# Reshaping a minibinder against tRNA-specific adenosine deaminase

The target is tRNA-specific adenosine deaminase from Bacteroidota.

Target sequence: MNNSHEFYMKKALIEAERGATEDEVPVGAIVVHENIVIAKSYNLCIKLCDPTAHAEIQVITAACNYLQSRYLNECILYTTLEPCNMCSGAMYWAKLGHLVYGAEDRKKGFSQFKNNLIHPKTKITKGILQYESSLLLSDFFKKKRNLKEN

Starting minibinder: MKLTPADVEYRLALGERLFREYMEMMGKALGKNPIRATILFKRYLRRKGLEEEVMPDNARYVSRLQSLLERIFEAAQ

Structure prediction before any mutation:
């Protein structure tokens, strides 16, 4: 079901767009377990005044709560932007089965670090709807620059 | 798995019927969270050997079924 990754990434993009309307960096995430979406969220770092309130952290917490399990080894996490190492560490502790991400983050993405925290058993799929994810981010930061200059 | 429109209609109707029966059987044991109720229902279907018939491996279909079941559950609260 490779087409299912695009289907679910579109749902993560909807969450990212919600973040953008609330003036958050538009990163969205969902967790899927056996084709059921069990958690969805977007970046809330500004709204909550919490530098750890990344979309990924929120969906990991929510998914574990809905499953009543500390582990997400049968779950797929979809996120619109390559996770940072903090979120990679959260995925490690959750024993996440599969990470799927859209746009690369060449500055803060886990792949920029030799000693990233991704669990060795976590399957990684990248680039799913990456153009759409990248465009949303670039449009957001372009708009923020223009507002500051005016 | 590919599903025809008739397959989708049949399976959605079956899923709704079985879920309503499941809710009647479980009552308060399902709690108040529609996502959790759906997860418990899927486990129930697996135990009964009905999971593949009601929830075949088709993301679009399962997403439609999930939305339907959650609406049914919420309406019953």
């Amino acid at each position: 079901m490779n087409n299912s990754h695009e289907f679910y990434m579109k749902k993560a993009l909807i969450e990212a767009e919600r973040g953008a309307t609330e003036d958050e960096v538009p990163v969205g995430a969902i967790v899927v377990h056996e084709n059921i979406v069990i958690a969805k969220s977007y970046n809330l770092c500004i709204k909550l005044c919490d530098p750890t309130a990344h979309a990924e952290i929120q969906v990991i917490t929510a998914a574990c709560n809905y499953l009543q399990s500390r582990y997400l080894n049968e779950c797929i996490l979809y996120t619109t932007l390559e996770p940072c190492n903090m979120c990679s560490g959260a995925m490690y502790w959750a024993k996440l089965g599969h990470l799927v991400y859209g746009a690369e983050d060449r500055k803060k993405g886990f792949s920029q670090f030799k000693n990233n925290l991704i669990h060795p058993k976590t399957k990684i799929t990248k680039g799913i709807l990456q153009y759409e994810s990248s465009l949303l981010l670039s449009d957001f930061f372009k708009k923020k620059r223009n507002l500051k200059e005016n | 798995m590919k599903l025809t429109p008739a397959d989708v209609e049949y399976r959605l109707a079956l899923g709704e019927r079985l879920f309503r029966e499941y809710m009647e059987m479980m009552g308060k044991a399902l709690g108040k969270n529609p996502i959790r109720a759906t997860i418990l229902f899927k486990r129930y279907l697996r135990r009964k050997g009905l999971e593949e018939e009601v929830m075949p491996d088709n993301a679009r279909y399962v997403s439609r079924l999930q939305s339907l079941l959650e609406r049914i559950f919420e309406a019953a609260q």

All structures and outcomes here are computed predictions, and none has been measured at the bench.

## 1. P56K

Binder P56 lies in a loop, with no assignable partner because the starting design has no reliable placement on the target. Predicted binding strength for the P56K mutant is lower than for the start, which remains the running best. The mutant cannot be placed either, so no contact explains the loss.

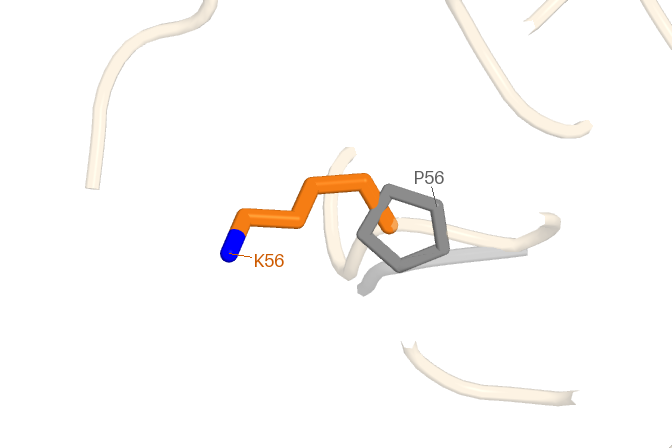
P56K, with the old binder laid onto the new pose, the old side chain gray and the new one orange; target residues, blue in close-ups, are too distant to be drawn. These views use one predicted model apiece and draw its polar contacts as dashes; a bond that most other predictions lack is treated as absent in the text.

## 2. D57K/Q66Y

Binder D57 is in a loop and Q66 in helix 4, neither with a defined partner. The model flags D57K/Q66Y as probably looser than the running best, and both replacements are dropped. The binding mode is still uncertain, and the charge reversal cannot be separated from the added aromatic ring.

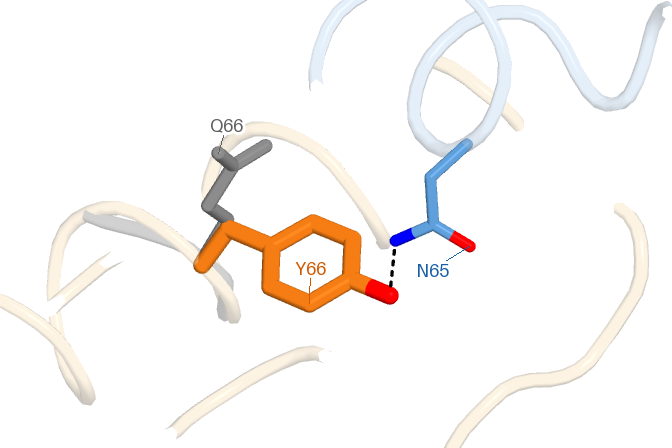
Q66Y near target N65, with the old binder laid onto the new pose.

## 3. D7E/A59I

These replacements lengthen binder D7 in helix 1 and enlarge A59 in helix 4, again with no contacts to go on. The sequence containing D7E/A59I is predicted to bind more tightly and becomes the running best.

Now there is a pose to read. Binder I59 rests against S4 and F7 on a target helix, while E7 makes no persistent contact. Added hydrophobic surface against the phenyl ring is a plausible explanation, but the replacements arrive together and neither can claim the gain.

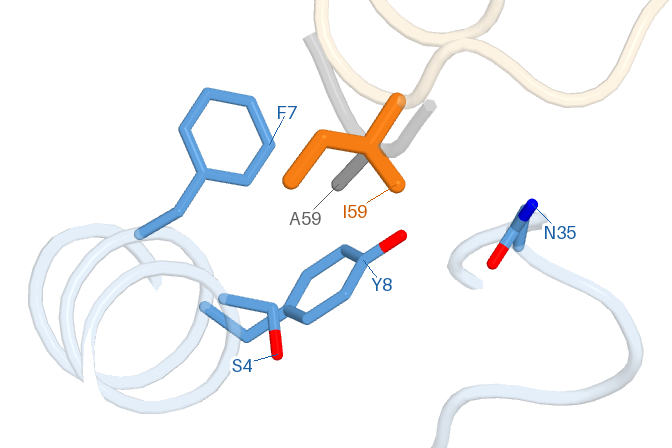
A59I with target S4, F7, Y8 and N35.

## 4. I35L/M55V

Binder I35, in helix 2, packs against target I38 and Y66, whereas loop residue M55 has no regular partner. With I35L/M55V, predicted binding suffers badly, and the pair is discarded. The binder loses its defined placement. Altered branching at position 35 may spoil the fit, though the loop replacement could also contribute.

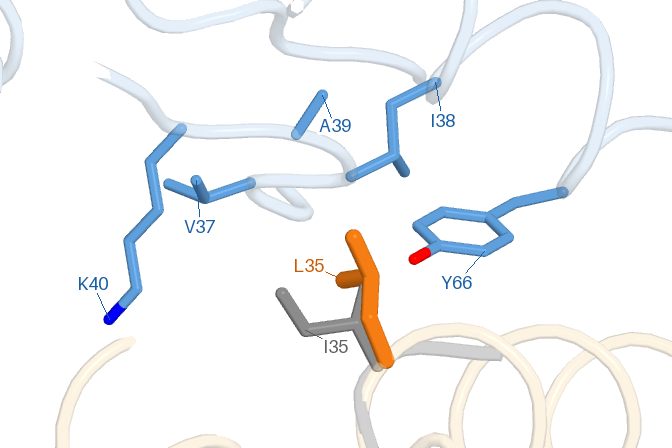
I35L, overlaid on the earlier pose, with target V37, I38, A39, K40 and Y66.

## 5. I35N

Here binder I35 alone is replaced, putting an amide where hydrocarbon meets target I38 and Y66. In modelled binding, the I35N mutant is severely impaired, so isoleucine stays. No dependable pose emerges. Asparagine is costly to strip of water and probably makes a poor partner for this nonpolar patch.

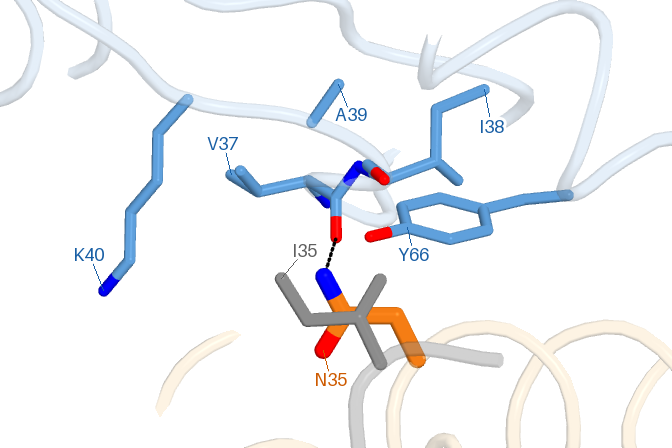
I35N with target V37, I38, A39, K40 and Y66.

## 6. S63V

Binder S63, in helix 4, touches target F7 and hydrogen-bonds to K11. Computed binding strength for S63V is far lower than for the running best, and the mutant is set aside. Its placement is uncertain. Valine cannot accept a hydrogen bond, which suggests that a polar partner for the lysine matters more here than extra hydrocarbon beside the ring.

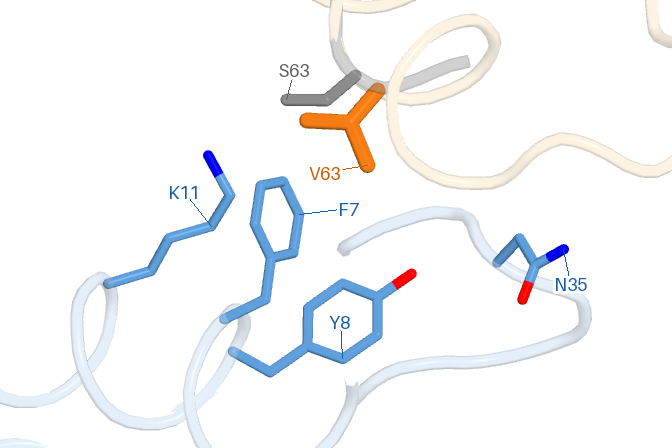
S63V, overlaid on the earlier pose, with target F7, Y8, K11 and N35.

## 7. N33R

Binder loop residue N33 both hydrogen-bonds to target Y66 and lies against it. N33R is predicted to be looser than the running best and is not kept. The complex is no longer well defined. Arginine has donors to spare, but it may be too long to reproduce the close approach of asparagine.

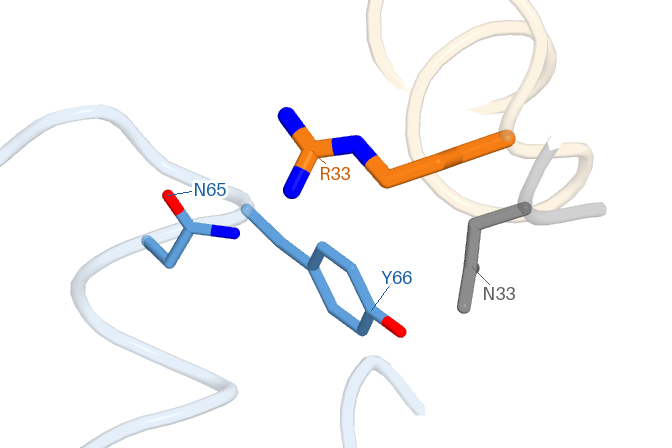
N33R with target N65 and Y66.

## 8. R36N

Binder R36, in helix 2, only grazes target Y66 and Q68. The sequence containing R36N is expected to bind much more loosely, so arginine remains. The pose becomes unreliable, which such light contacts hardly explain. Lost reach, lost charge or the poor helix propensity of asparagine could each play a part.

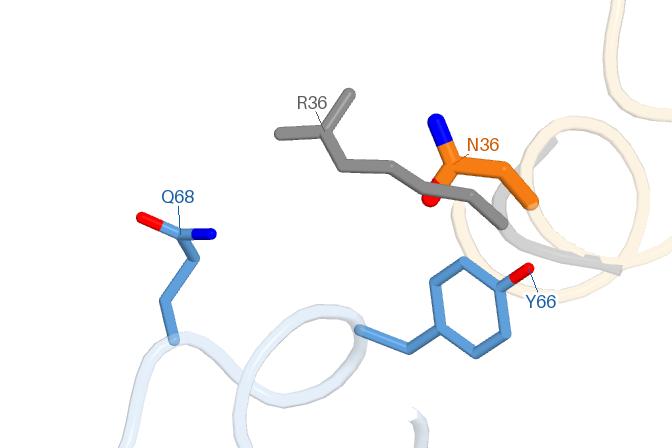
R36N with target Y66 and Q68.

## 9. R36M

The same binder arginine, at the edge of target Y66 and Q68, now becomes methionine. Modelled binding suffers heavily with R36M, and the running best stands. Again there is no settled pose. Since methionine is long and comfortable in a helix, the two mutants together point toward a role for the charged, hydrogen-bonding guanidinium group.

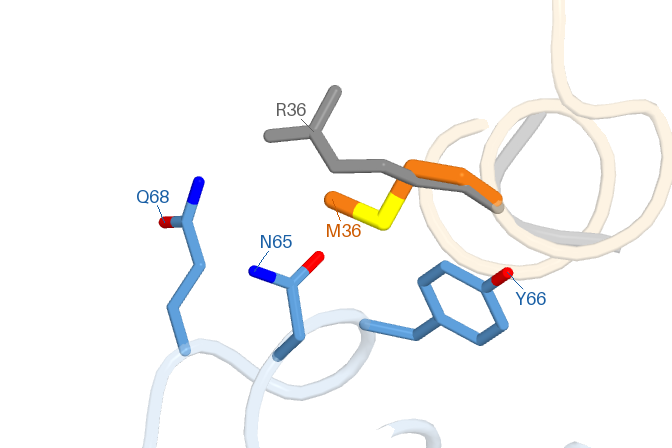
R36M, overlaid on the earlier pose, with target N65, Y66 and Q68.

## 10. R46L

Farther along helix 2, binder R46 forms a salt bridge with E34 in a target loop. The R46L mutant is strongly impaired in predicted binding and is dropped. It cannot be docked with confidence. Leucine offers the carboxylate neither charge nor hydrogen bonds, so the missing bridge is the likely cause.

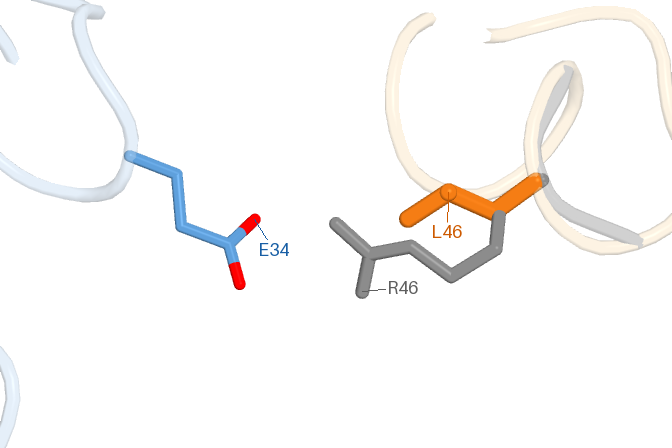
R46L, overlaid on the earlier pose, with target E34.

## 11. R43Q

Binder R43, also in helix 2, hydrogen-bonds to the backbone of target L67. Predicted binding strength for R43Q falls far below that of the running best, and arginine is retained. The mutant has no clear binding mode. Glutamine can donate a hydrogen bond too, but it is shorter and neutral, and may not reach the carbonyl.

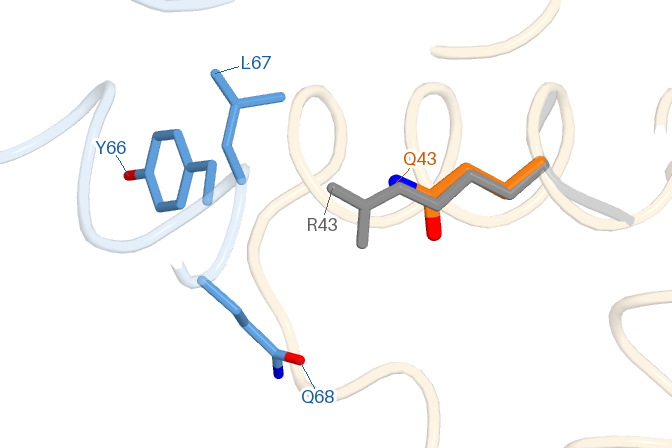
R43Q, overlaid on the earlier pose, with target Y66, L67 and Q68.

## 12. N33W

Tryptophan replaces binder N33, the loop residue that packs and hydrogen-bonds with target Y66. The model flags N33W as probably much looser than the running best, and it goes no further. Its placement is unresolved. With arginine also disfavored, this position seems to suit a compact polar group better than a bulky one.

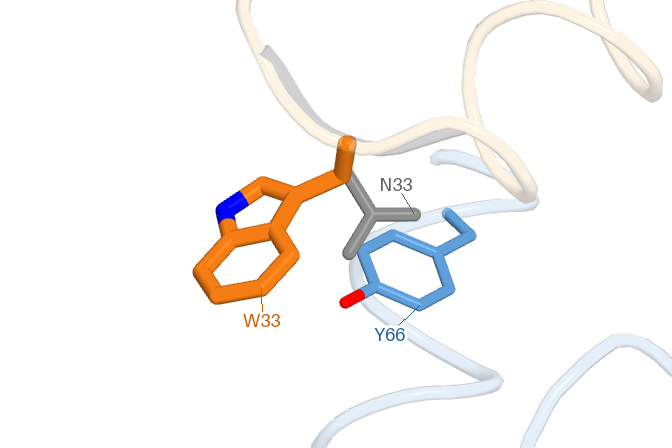
N33W, overlaid on the earlier pose, with target Y66.

## 13. R46H/Q66V

Binder R46 pairs with target E34, while binder Q66 hydrogen-bonds to the backbone of V37 in a target strand. The sequence containing R46H/Q66V is predicted to bind far more loosely, and neither replacement is kept. No trustworthy pose remains. Histidine is short and mostly neutral, and valine has no polar side chain, so both links are probably lost, although their shares of the damage are unknown.

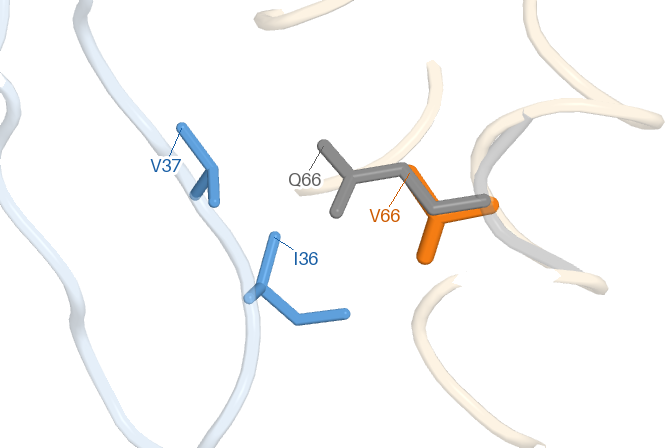
Q66V, overlaid on the earlier pose, with target I36 and V37.

## 14. T38I

Binder T38 sits in helix 2 without consistently touching the target. With T38I, predicted binding improves greatly, and this mutant becomes the running best.

The new isoleucine packs against I36 on a target strand. Exchanging a hydroxyl for an ethyl group keeps the beta branch while extending the nonpolar surface, which probably lets the helix cover a hydrophobic side chain that threonine leaves unused. Isoleucine is also somewhat better suited to a helix.

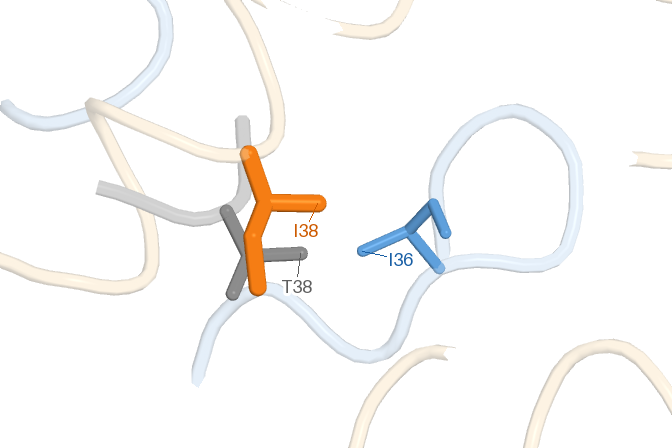
T38I with target I36.

## 15. E24R/I59A

Binder E24, in helix 1, has no lasting target contact, while I59 now lies against target S4, F7 and Y8. In computed binding, the E24R/I59A mutant is essentially unchanged, so the running best keeps E24 and I59.

Binder R24 finds no steady partner, and A59 still touches target F7 and Y8 while giving up S4. A large side chain at 59 may therefore be dispensable in this background, unless E24R masks a loss. That is further reason for caution in crediting A59I with the earlier gain.

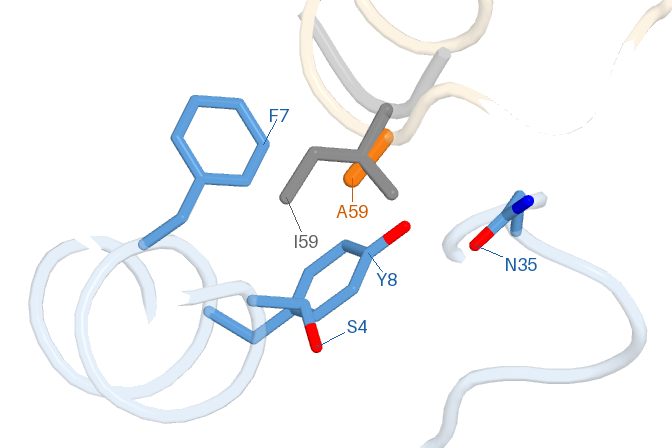
I59A with target S4, F7, Y8 and N35.

## 16. E51Q

Binder E51, in helix 3, holds its negative charge close to that of target E34. Predicted binding strength for E51Q is lower than for the running best, so glutamate stays.

Q51 makes no persistent target contact. Meanwhile, binder K42 gains a hydrogen bond to the backbone of target E34 and loses its packing against I36. Perhaps E51 helps to position that lysine, and this is worth more than relief from the apparent repulsion.

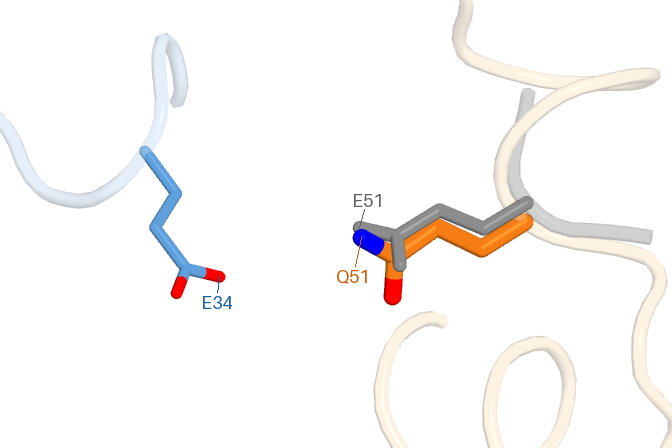
E51Q with target E34.

## 17. S63D

Aspartate replaces binder S63, which touches target F7 and hydrogen-bonds to K11. The model marks S63D as probably tighter than the running best, and it is carried forward.

D63 preserves the contact with target F7 and makes a salt bridge with K11. The gain plausibly comes from giving the lysine a charged partner at no cost in packing. This also fits the loss with valine, which offers it no polar group.

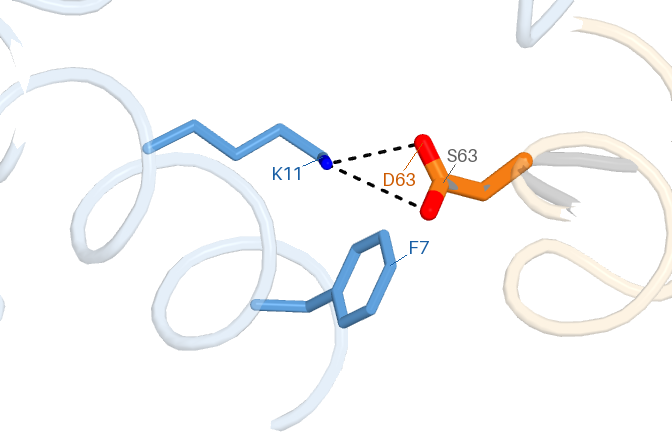
S63D with target F7 and K11.

## 18. I35L

Binder I35, still against target I38 and Y66, becomes leucine, this time with M55 intact. The sequence containing I35L is expected to bind more loosely and is not adopted.

L35 keeps target I38 but trades Y66 for A39 and K40. Binder Q66 gains packing against target V37, and binder E70 a salt bridge to target K40. However, binder R36 loses its hydrogen bond to the target Y66 backbone and its contact with Q68, and binder K42 stops packing against target E34. The different branching seems to shift the interface away from target Y66, and the new contacts apparently do not compensate.

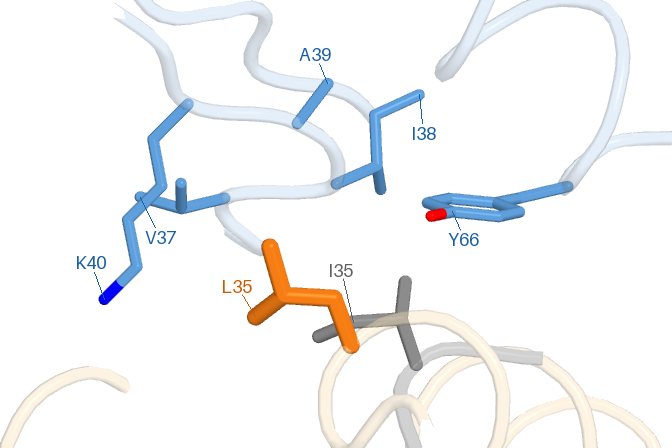
I35L with target V37, I38, A39, K40 and Y66.

## 19. K42E

Binder K42, in helix 2, lies along target E34 and I36 and forms a salt bridge with E34. With K42E, modelled binding suffers sharply, and lysine is retained. The binder no longer has a well-defined position. The reversal would put a carboxylate beside target E34, already close to binder E51, probably turning attraction into repulsion.

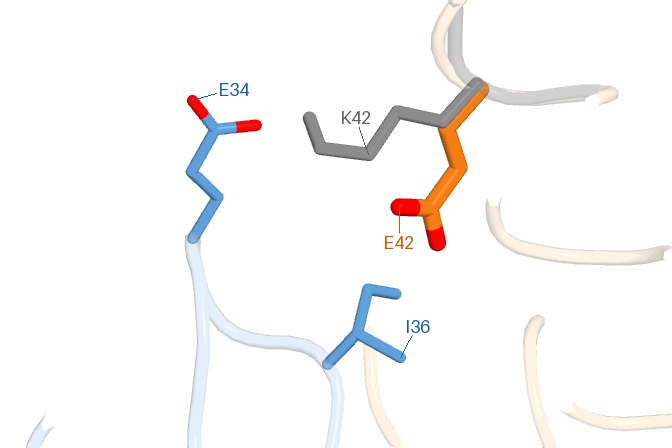
K42E, overlaid on the earlier pose, with target E34 and I36.

## What the target wants from a binder

The best design overall is mutant 17, which carries D7E/T38I/A59I/S63D. It is predicted to bind far better than the start, and its interface is modelled with confidence.

Final sequence: MKLTPAEVEYRLALGERLFREYMEMMGKALGKNPIRAIILFKRYLRRKGLEEEVMPDNIRYVDRLQSLLERIFEAAQ

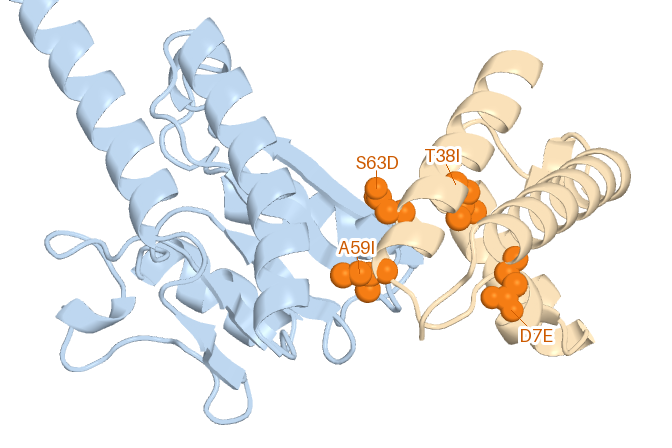
The whole final complex, with the target pale blue, the binder pale orange and the side chains that differ from the start as orange spheres.

The predictions favor a hydrophobic center on binder helix 2. Binder I35 and I39 cover target I38 and Y66, with I39 also reaching L67, while binder I38 meets target I36. Shape appears to matter as well as hydrophobicity, since even leucine is an inferior substitute at 35.

Around that center, the predictions favor specific polar partners. Binder position 33 suits a compact asparagine against target Y66, and arginines at 36 and 43 reach the backbone of target Y66 and L67. Target E34 is best met by the positive charges of binder K42 and R46, with E51 left in place nearby.

On binder helix 4, the favored residue at 63 is aspartate, which pairs with target K11 while touching F7. Position 59 supplies nonpolar contact with target F7 and Y8, and its size seems less critical. In the final model, binder R60 also leans on target F7, binder D57 and V62 engage target N35, and binder Q66 bonds to the target V37 backbone. As with I39, no single replacement tests their importance.

The replacements the predictions argue against are bulky residues at binder position 33, a polar or differently branched residue at 35, loss of the arginines at 36, 43 and 46, an acid at 42, glutamine at 51, and a nonpolar side chain such as valine at 63.